The starting design is a 72-residue minibinder whose three helices sit against loops and short helical stretches of a DinB family protein from Cytophagales.

Target: MSVNQSTERAFSDKNILLMDAIKQQLVKHIQGGEAFLPIDKLLPKIPFEALGTVIEGLPYTIWQQFHHLSFCQKDILDFSIDPNYTHYEWPKDYWTTDLAPIIEEEWEVAQETYFKERRQFIDLILDAKTDLNKPFAHGTGQTLFREALLVIEHTAYHTGQILVMARKLQLL

Starting binder: NEMSSRELERQIRARVRRAIAIVKKSKNPKRTLESALRSAQRQYRRAGSGINAEYYARLIKILKRMLEAAEN

Folding the sequences together gives this model.
């Protein structure tokens, strides 16, 4: 092995290790607990019957906040995995007009769907072949790194909104 | 931000349309309606008073009529 080939292999290995470290850190932040309460710990404290409570002065119920959070995560996931991704219509597609789910099974399925899709996004990040810095061919310069930061930011924001609403309703 | 009477009516109609859609896709429409009614009753009891209580009280009346129609 020539000196030039050994040097190129050393740079490649170091880049793989750095990428893996970045991927692990992104996943930690997606799951929460670094600087905000994990949504995994918040949602069980919210009874079904509180999801549709209108709070004076606020535009959305807890259900509408969670539905929006879940939809936006799915939207980001779909953009990140589907080269034929087509945009949804803002704000109509991003916010449900339903104040609450109709039956408790809807709430159960919505939570299951949210966590399943979060796991899919995490698996995409952790895939050994994933290059966080490669722009999506179907995008306008977006990378998976940028999409991961957006999921982290959006999750923290809406988890915080739901937490304040849950405290206002005396659920914590 | 108070919900107007017109907006309240619109929200109830939208909720009823969604309930009908869920019932139509259900393997057991009567049981699904019963579940929706129980859910609305739980939400009503939590609501206490004000706009939330008015919303769920009206919804419960509609769901009871739908269930009565399904039982006949």

Helix 1 lies along target D98, L99, I102 and E106, helix 2 covers target F48 and E49, and helix 3 meets the target's G52–V54 loop. All structures and outcomes here are computed predictions, not laboratory measurements. Each variant changes the template, meaning the best binder so far.

S39P changes a helix 2 serine that rests on target F48. The binder with S39P is predicted to underperform the template. No reliable pose emerges; proline may distort the helix by removing a backbone hydrogen bond.

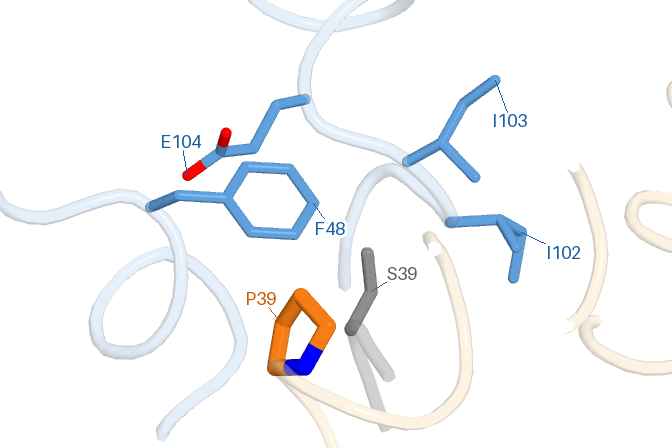
S39P near target F48, I102, I103 and E104, with the old side chain gray, the new one orange and target residues blue. Each close-up shows one of several predicted models, with close polar atoms joined by dashes; a bond that most other predictions lack is treated as absent in the text.

R18L replaces a helix 1 arginine that touches target I102 and forms salt bridges with D98 and E106. With R18L in place, the modeled binder appears to underperform the template. Its placement is uncertain, but leucine cannot pair with those acids, a likely cost.

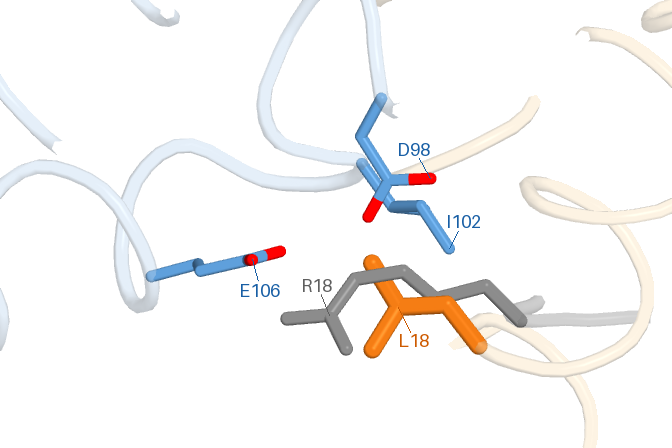
R18L with target D98, I102 and E106.

N52W alters a helix 3 asparagine that lies against target T53 and V54 and hydrogen-bonds to the V54 backbone. As modeled, it appears to impair binding. No dependable pose results, and the indole may be too bulky for this loop.

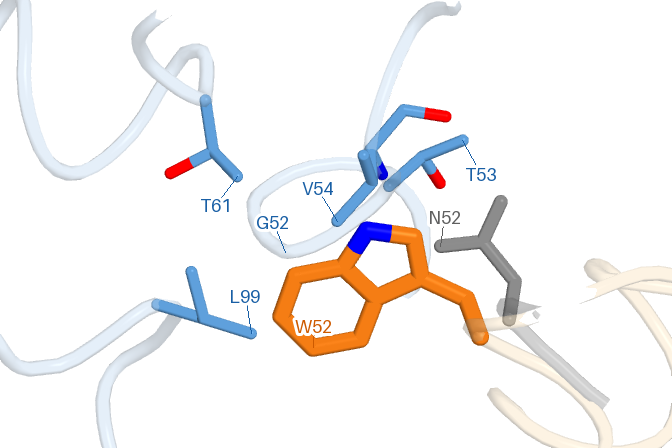
N52W, overlaid on the template's pose, near target G52, T53 and V54.

R17K, S35K, N52L and Y55A come together. Binder R17 has no steady partner, S35 grazes target I103 and E105, N52 holds the target V54 backbone, and Y55 leans on target L99. This binder is predicted to underperform the template. Its contacts are unresolved, and the loss cannot be assigned to one change.

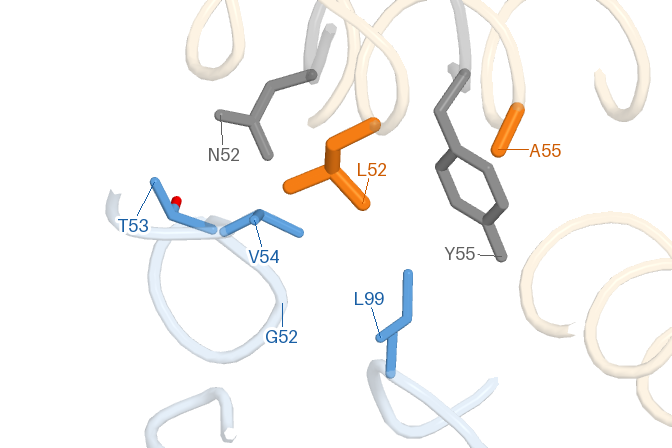
N52L and Y55A, overlaid on the template's pose, with target G52, T53, V54 and L99.

R15K changes a helix 1 arginine that touches target I102 and hydrogen-bonds to the P101 backbone. With R15K in place, predicted binding matches the template, which is kept. The pose shifts, and the lysine hydrogen-bonds to target T97 and pairs with D98. Binder I22 and T32 reach target I103 while other contacts lapse, so gains and losses may cancel.

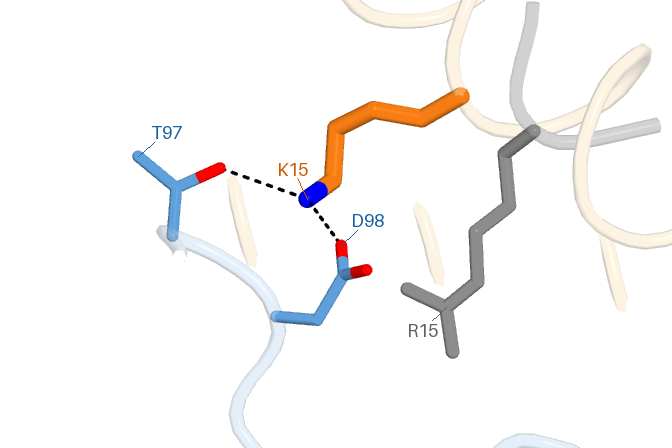
R15K with target T97 and D98, the old binder overlaid on the new pose.

Q11S shortens a helix 1 glutamine lying against target L99. The modeled change appears to impair binding. The binder has no clear placement; serine may be too short to reach the leucine.

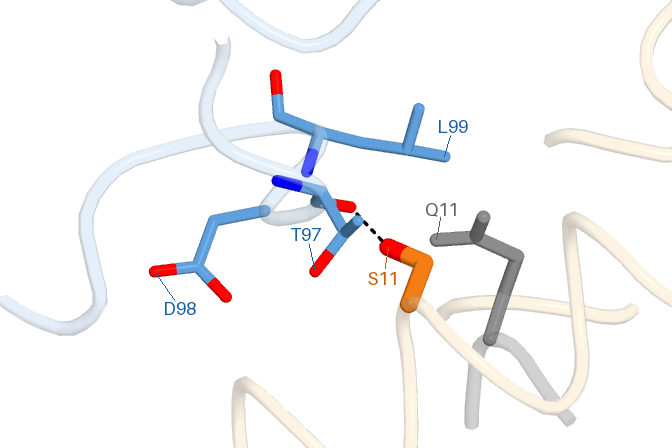
Q11S with target T97, D98 and L99.

Q11R, S39G, N52F and Y56R span all three helices, replacing residues that contact target L99, F48, T53 and V54, and the G52 backbone, respectively. The binder with these changes is predicted to underperform the template. Without a trustworthy pose, their effects cannot be separated.

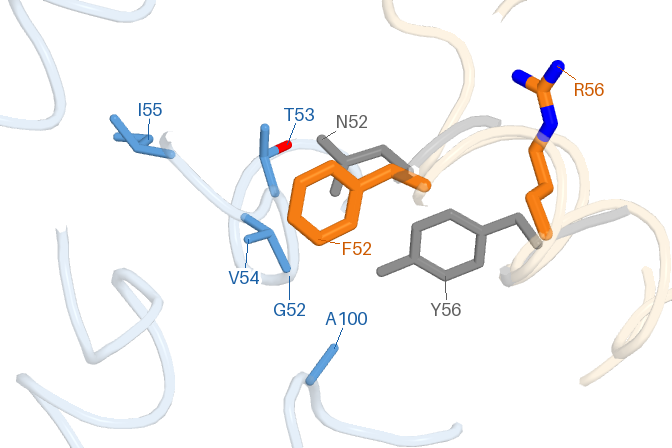
N52F and Y56R, overlaid on the template's pose, near target G52, T53 and V54.

N52L now comes alone, replacing the amide that bonds to the target V54 backbone. With it in place, the modeled binder appears to underperform the template. No firm pose emerges. Leucine is close to asparagine in size, which points to the lost hydrogen bond more than to bulk.

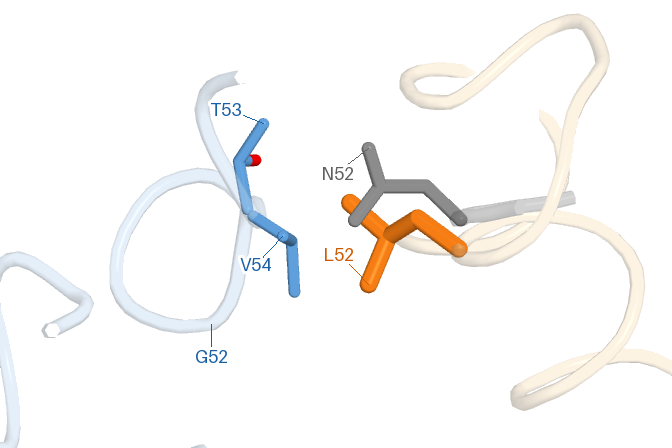
N52L, overlaid on the template's pose, with target G52, T53 and V54.

S39W returns to the serine against target F48. As modeled, it appears to impair binding. The new contacts are uncertain, but taken with S39P, this suggests a site suited to a small residue that leaves the helix intact.

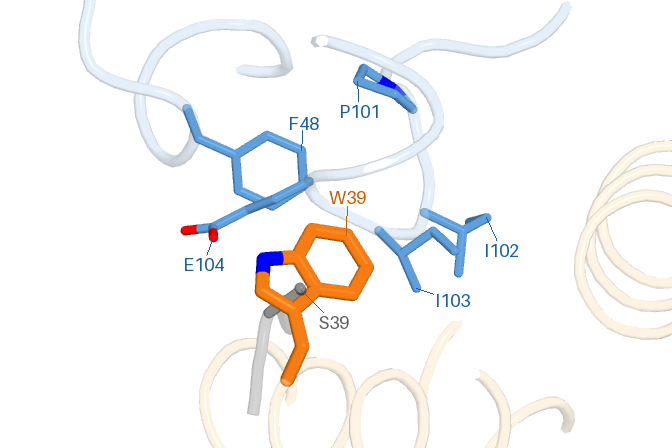
S39W near target F48, P101, I102 and I103.

N1M changes the binder's first residue, which touches target G57. The binder with N1M is predicted to outbind the template and replaces it. Methionine settles against target V54, P59 and L99, and its backbone hydrogen-bonds to those of target I55 and L58, while binder R15 loses its bond to target P101. The nonpolar side chain probably helps anchor the tail.

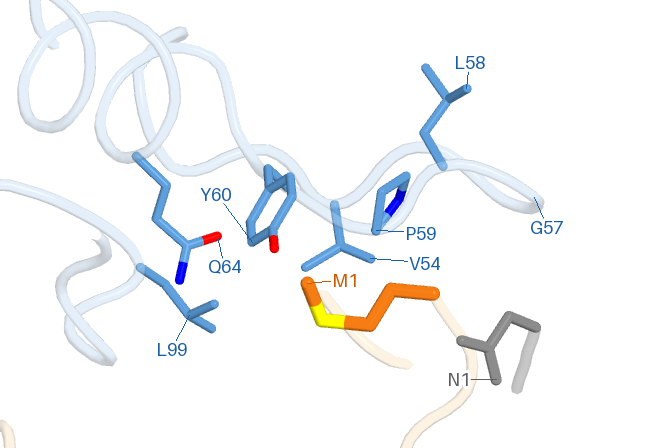
N1M near target V54, G57, L58, P59 and L99.

N52L is repeated on the new template, where the asparagine still meets target T53 and the V54 backbone. With N52L in place, predicted binding falls far below the template. No reliable pose remains, so the tail's new contacts apparently cannot substitute for this amide.

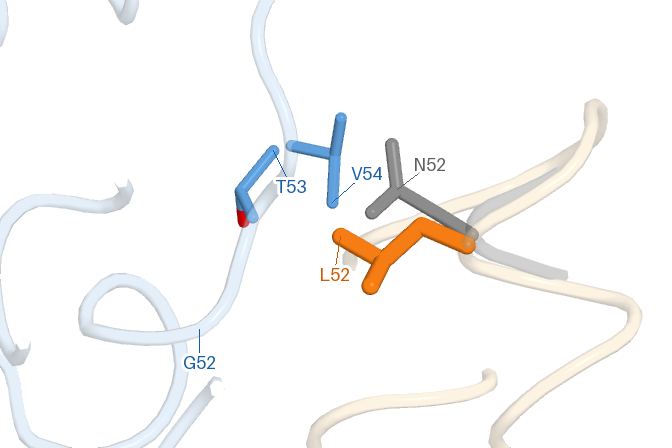
N52L, overlaid on the updated template's pose, with target G52, T53 and V54.

T32I changes a helix 2 threonine that only brushes target I103. The modeled change appears to impair binding. Isoleucine does reach I103, but the pose shifts: binder R15 pairs with target D98 and E106, while M1 loses target V54, L58 and P59. The local gain may come at the expense of the tail.

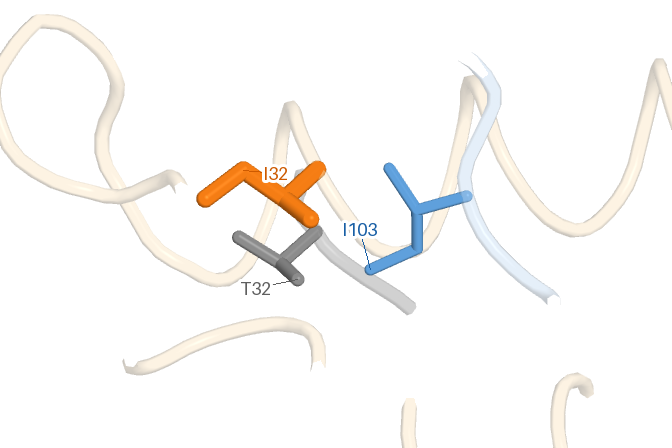
T32I with target I103.

R10I, R18Q, N52K and Y56F are combined. Binder R10 has no consistent contact, R18 pairs with target D98 and E106, and N52 and Y56 bond to the target backbone at V54 and G52. This binder is predicted to underperform the template by a wide margin. Its pose is unresolved; disturbing several polar contacts at once is a plausible cause.

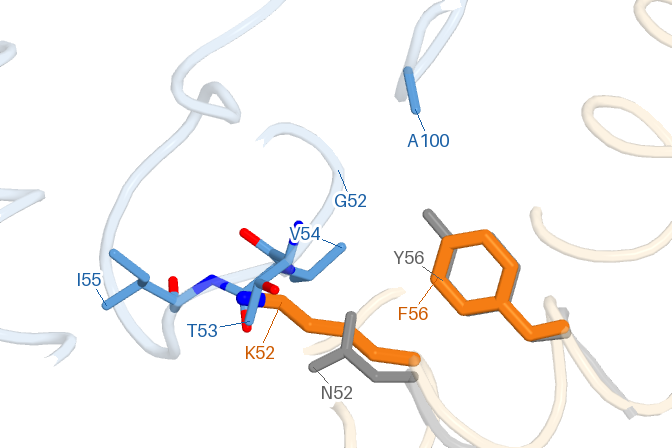
N52K and Y56F, overlaid on the template's pose, near target G52, T53 and V54.

Q43Y changes a helix 2 glutamine that now rests on target F48 and E49. With Q43Y in place, the binder is predicted to outbind the template by a large margin, and the change is kept. Tyrosine retains both contacts, adds target A100 and P101, and hydrogen-bonds to the P101 backbone. Binder R15 also gains bonds to that loop's backbone, though M1, Q11 and N52 lose some packing. The ring likely helps by bridging two target segments.

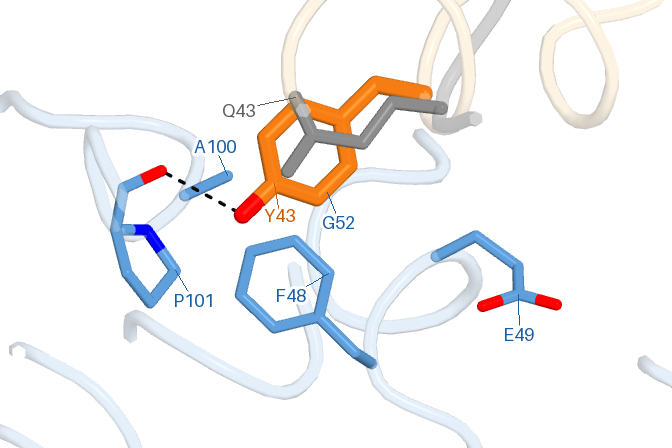
Q43Y near target F48, E49, A100 and P101.

I22L changes a helix 1 isoleucine lying against target I102 and E106. As modeled, it appears to enhance binding, and it joins the template. Leucine touches target I102 and I103, and binder S35 also closes on I103. The different branching probably fits this nonpolar pair better.

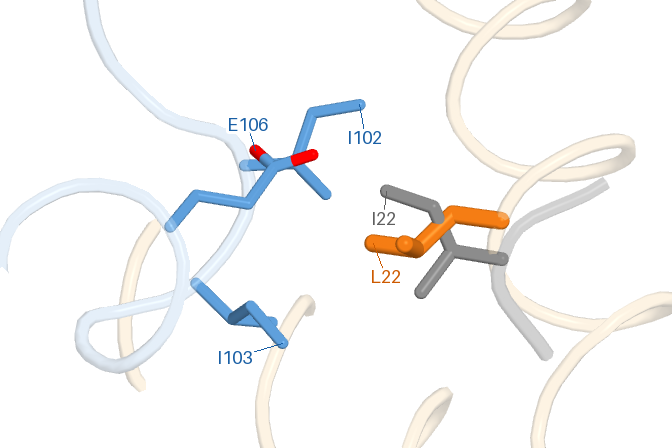
I22L with target I102, I103 and E106.

R42K changes a helix 2 arginine that touches target F48 and forms salt bridges with E49 and E104. The binder with R42K is predicted to match the template and is not adopted. Lysine keeps target F48 and E104, suggesting that the E49 bridge adds little.

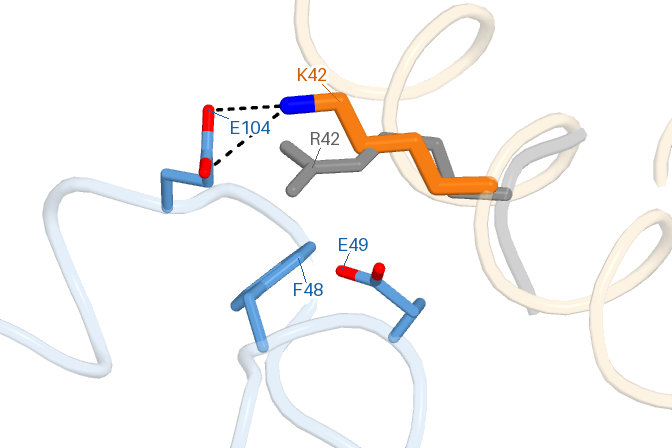
R42K with target F48, E49 and E104.

M3F, S4D, R15F and S35K come together. Binder M3 and S4 lack steady partners, and S35 touches target I103. Binder R15 pairs with target D98, touches I102 and bonds to the A100 and P101 backbone. With these changes in place, the modeled binder appears to outbind the template and succeeds it. Binder F3 lies on target V54 and L99, D4 stays free, F15 keeps only target I102, and K35 adds a salt bridge with target E105. Binder M1 regains target P59, and Q11 engages target T97 and L99. Added packing and the new charge pair may outweigh the lost arginine bonds, but no single change can be credited.

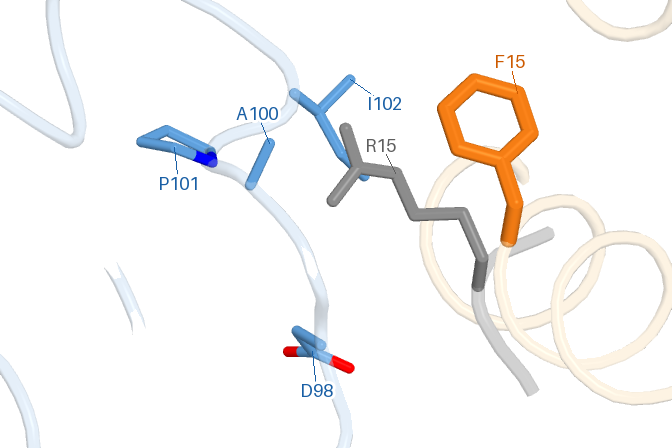
R15F with target D98, A100, P101 and I102.

R42A trims the arginine that lies on target F48 and pairs with E49 and E104. The modeled change appears to leave binding about the same, and the template stays. Alanine only skims target E49, so the contacts do not explain the result; these salt bridges may contribute little net energy.

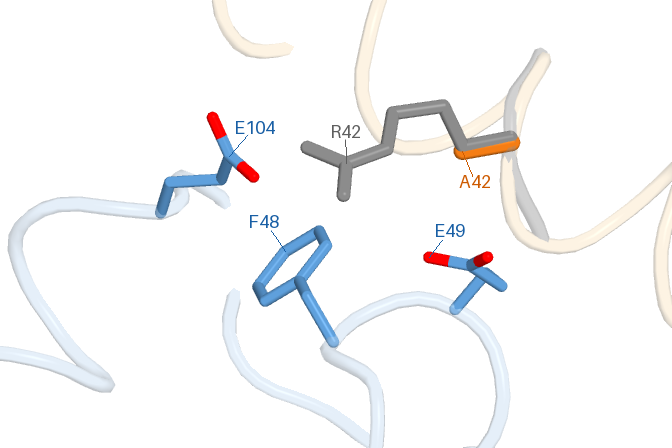
R42A with target F48, E49 and E104.

The best design carries N1M, M3F, S4D, R15F, I22L, S35K and Q43Y. Its interface is modeled with confidence, and it is predicted to bind far better than the start.

Final binder: MEFDSRELERQIRAFVRRAIALVKKSKNPKRTLEKALRSAQRYYRRAGSGINAEYYARLIKILKRMLEAAEN

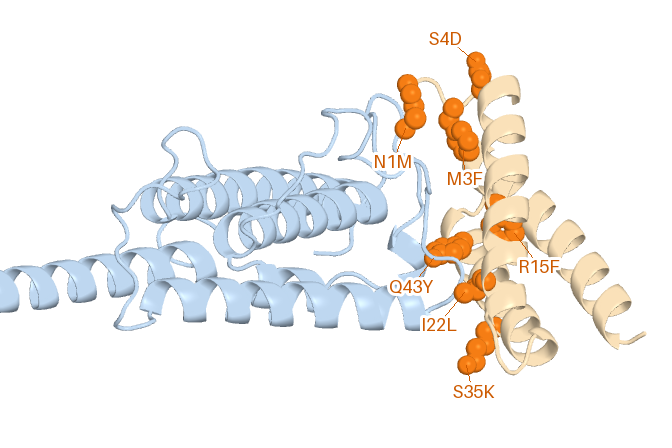
The final complex, with the target pale blue, the binder pale orange and side chains that differ from the start as orange spheres.

The predictions favor a binder that covers the target's nonpolar loop residues and hydrogen-bonds to the backbone beside them. The clearest gains are tyrosine at binder position 43, linking target F48 to the P101 backbone, methionine at 1 near target P59, and leucine at 22 on target I102 and I103. Phenylalanines at 3 and 15 and lysine at 35 are supported only as a group, together with aspartate at 4.

They also favor keeping binder N52 for the target V54 backbone, R18 for the charge on target D98, Q11 for its reach to target L99, and the small S39 beside target F48. Binder Y55 and Y56 remain in contact but are never tested alone, while position 42 tolerates lysine or alanine. The changes to avoid are nonpolar replacements at 52, leucine at 18, serine at 11, proline or tryptophan at 39, and isoleucine at 32, where a closer local contact comes with a shifted pose and weaker predicted binding.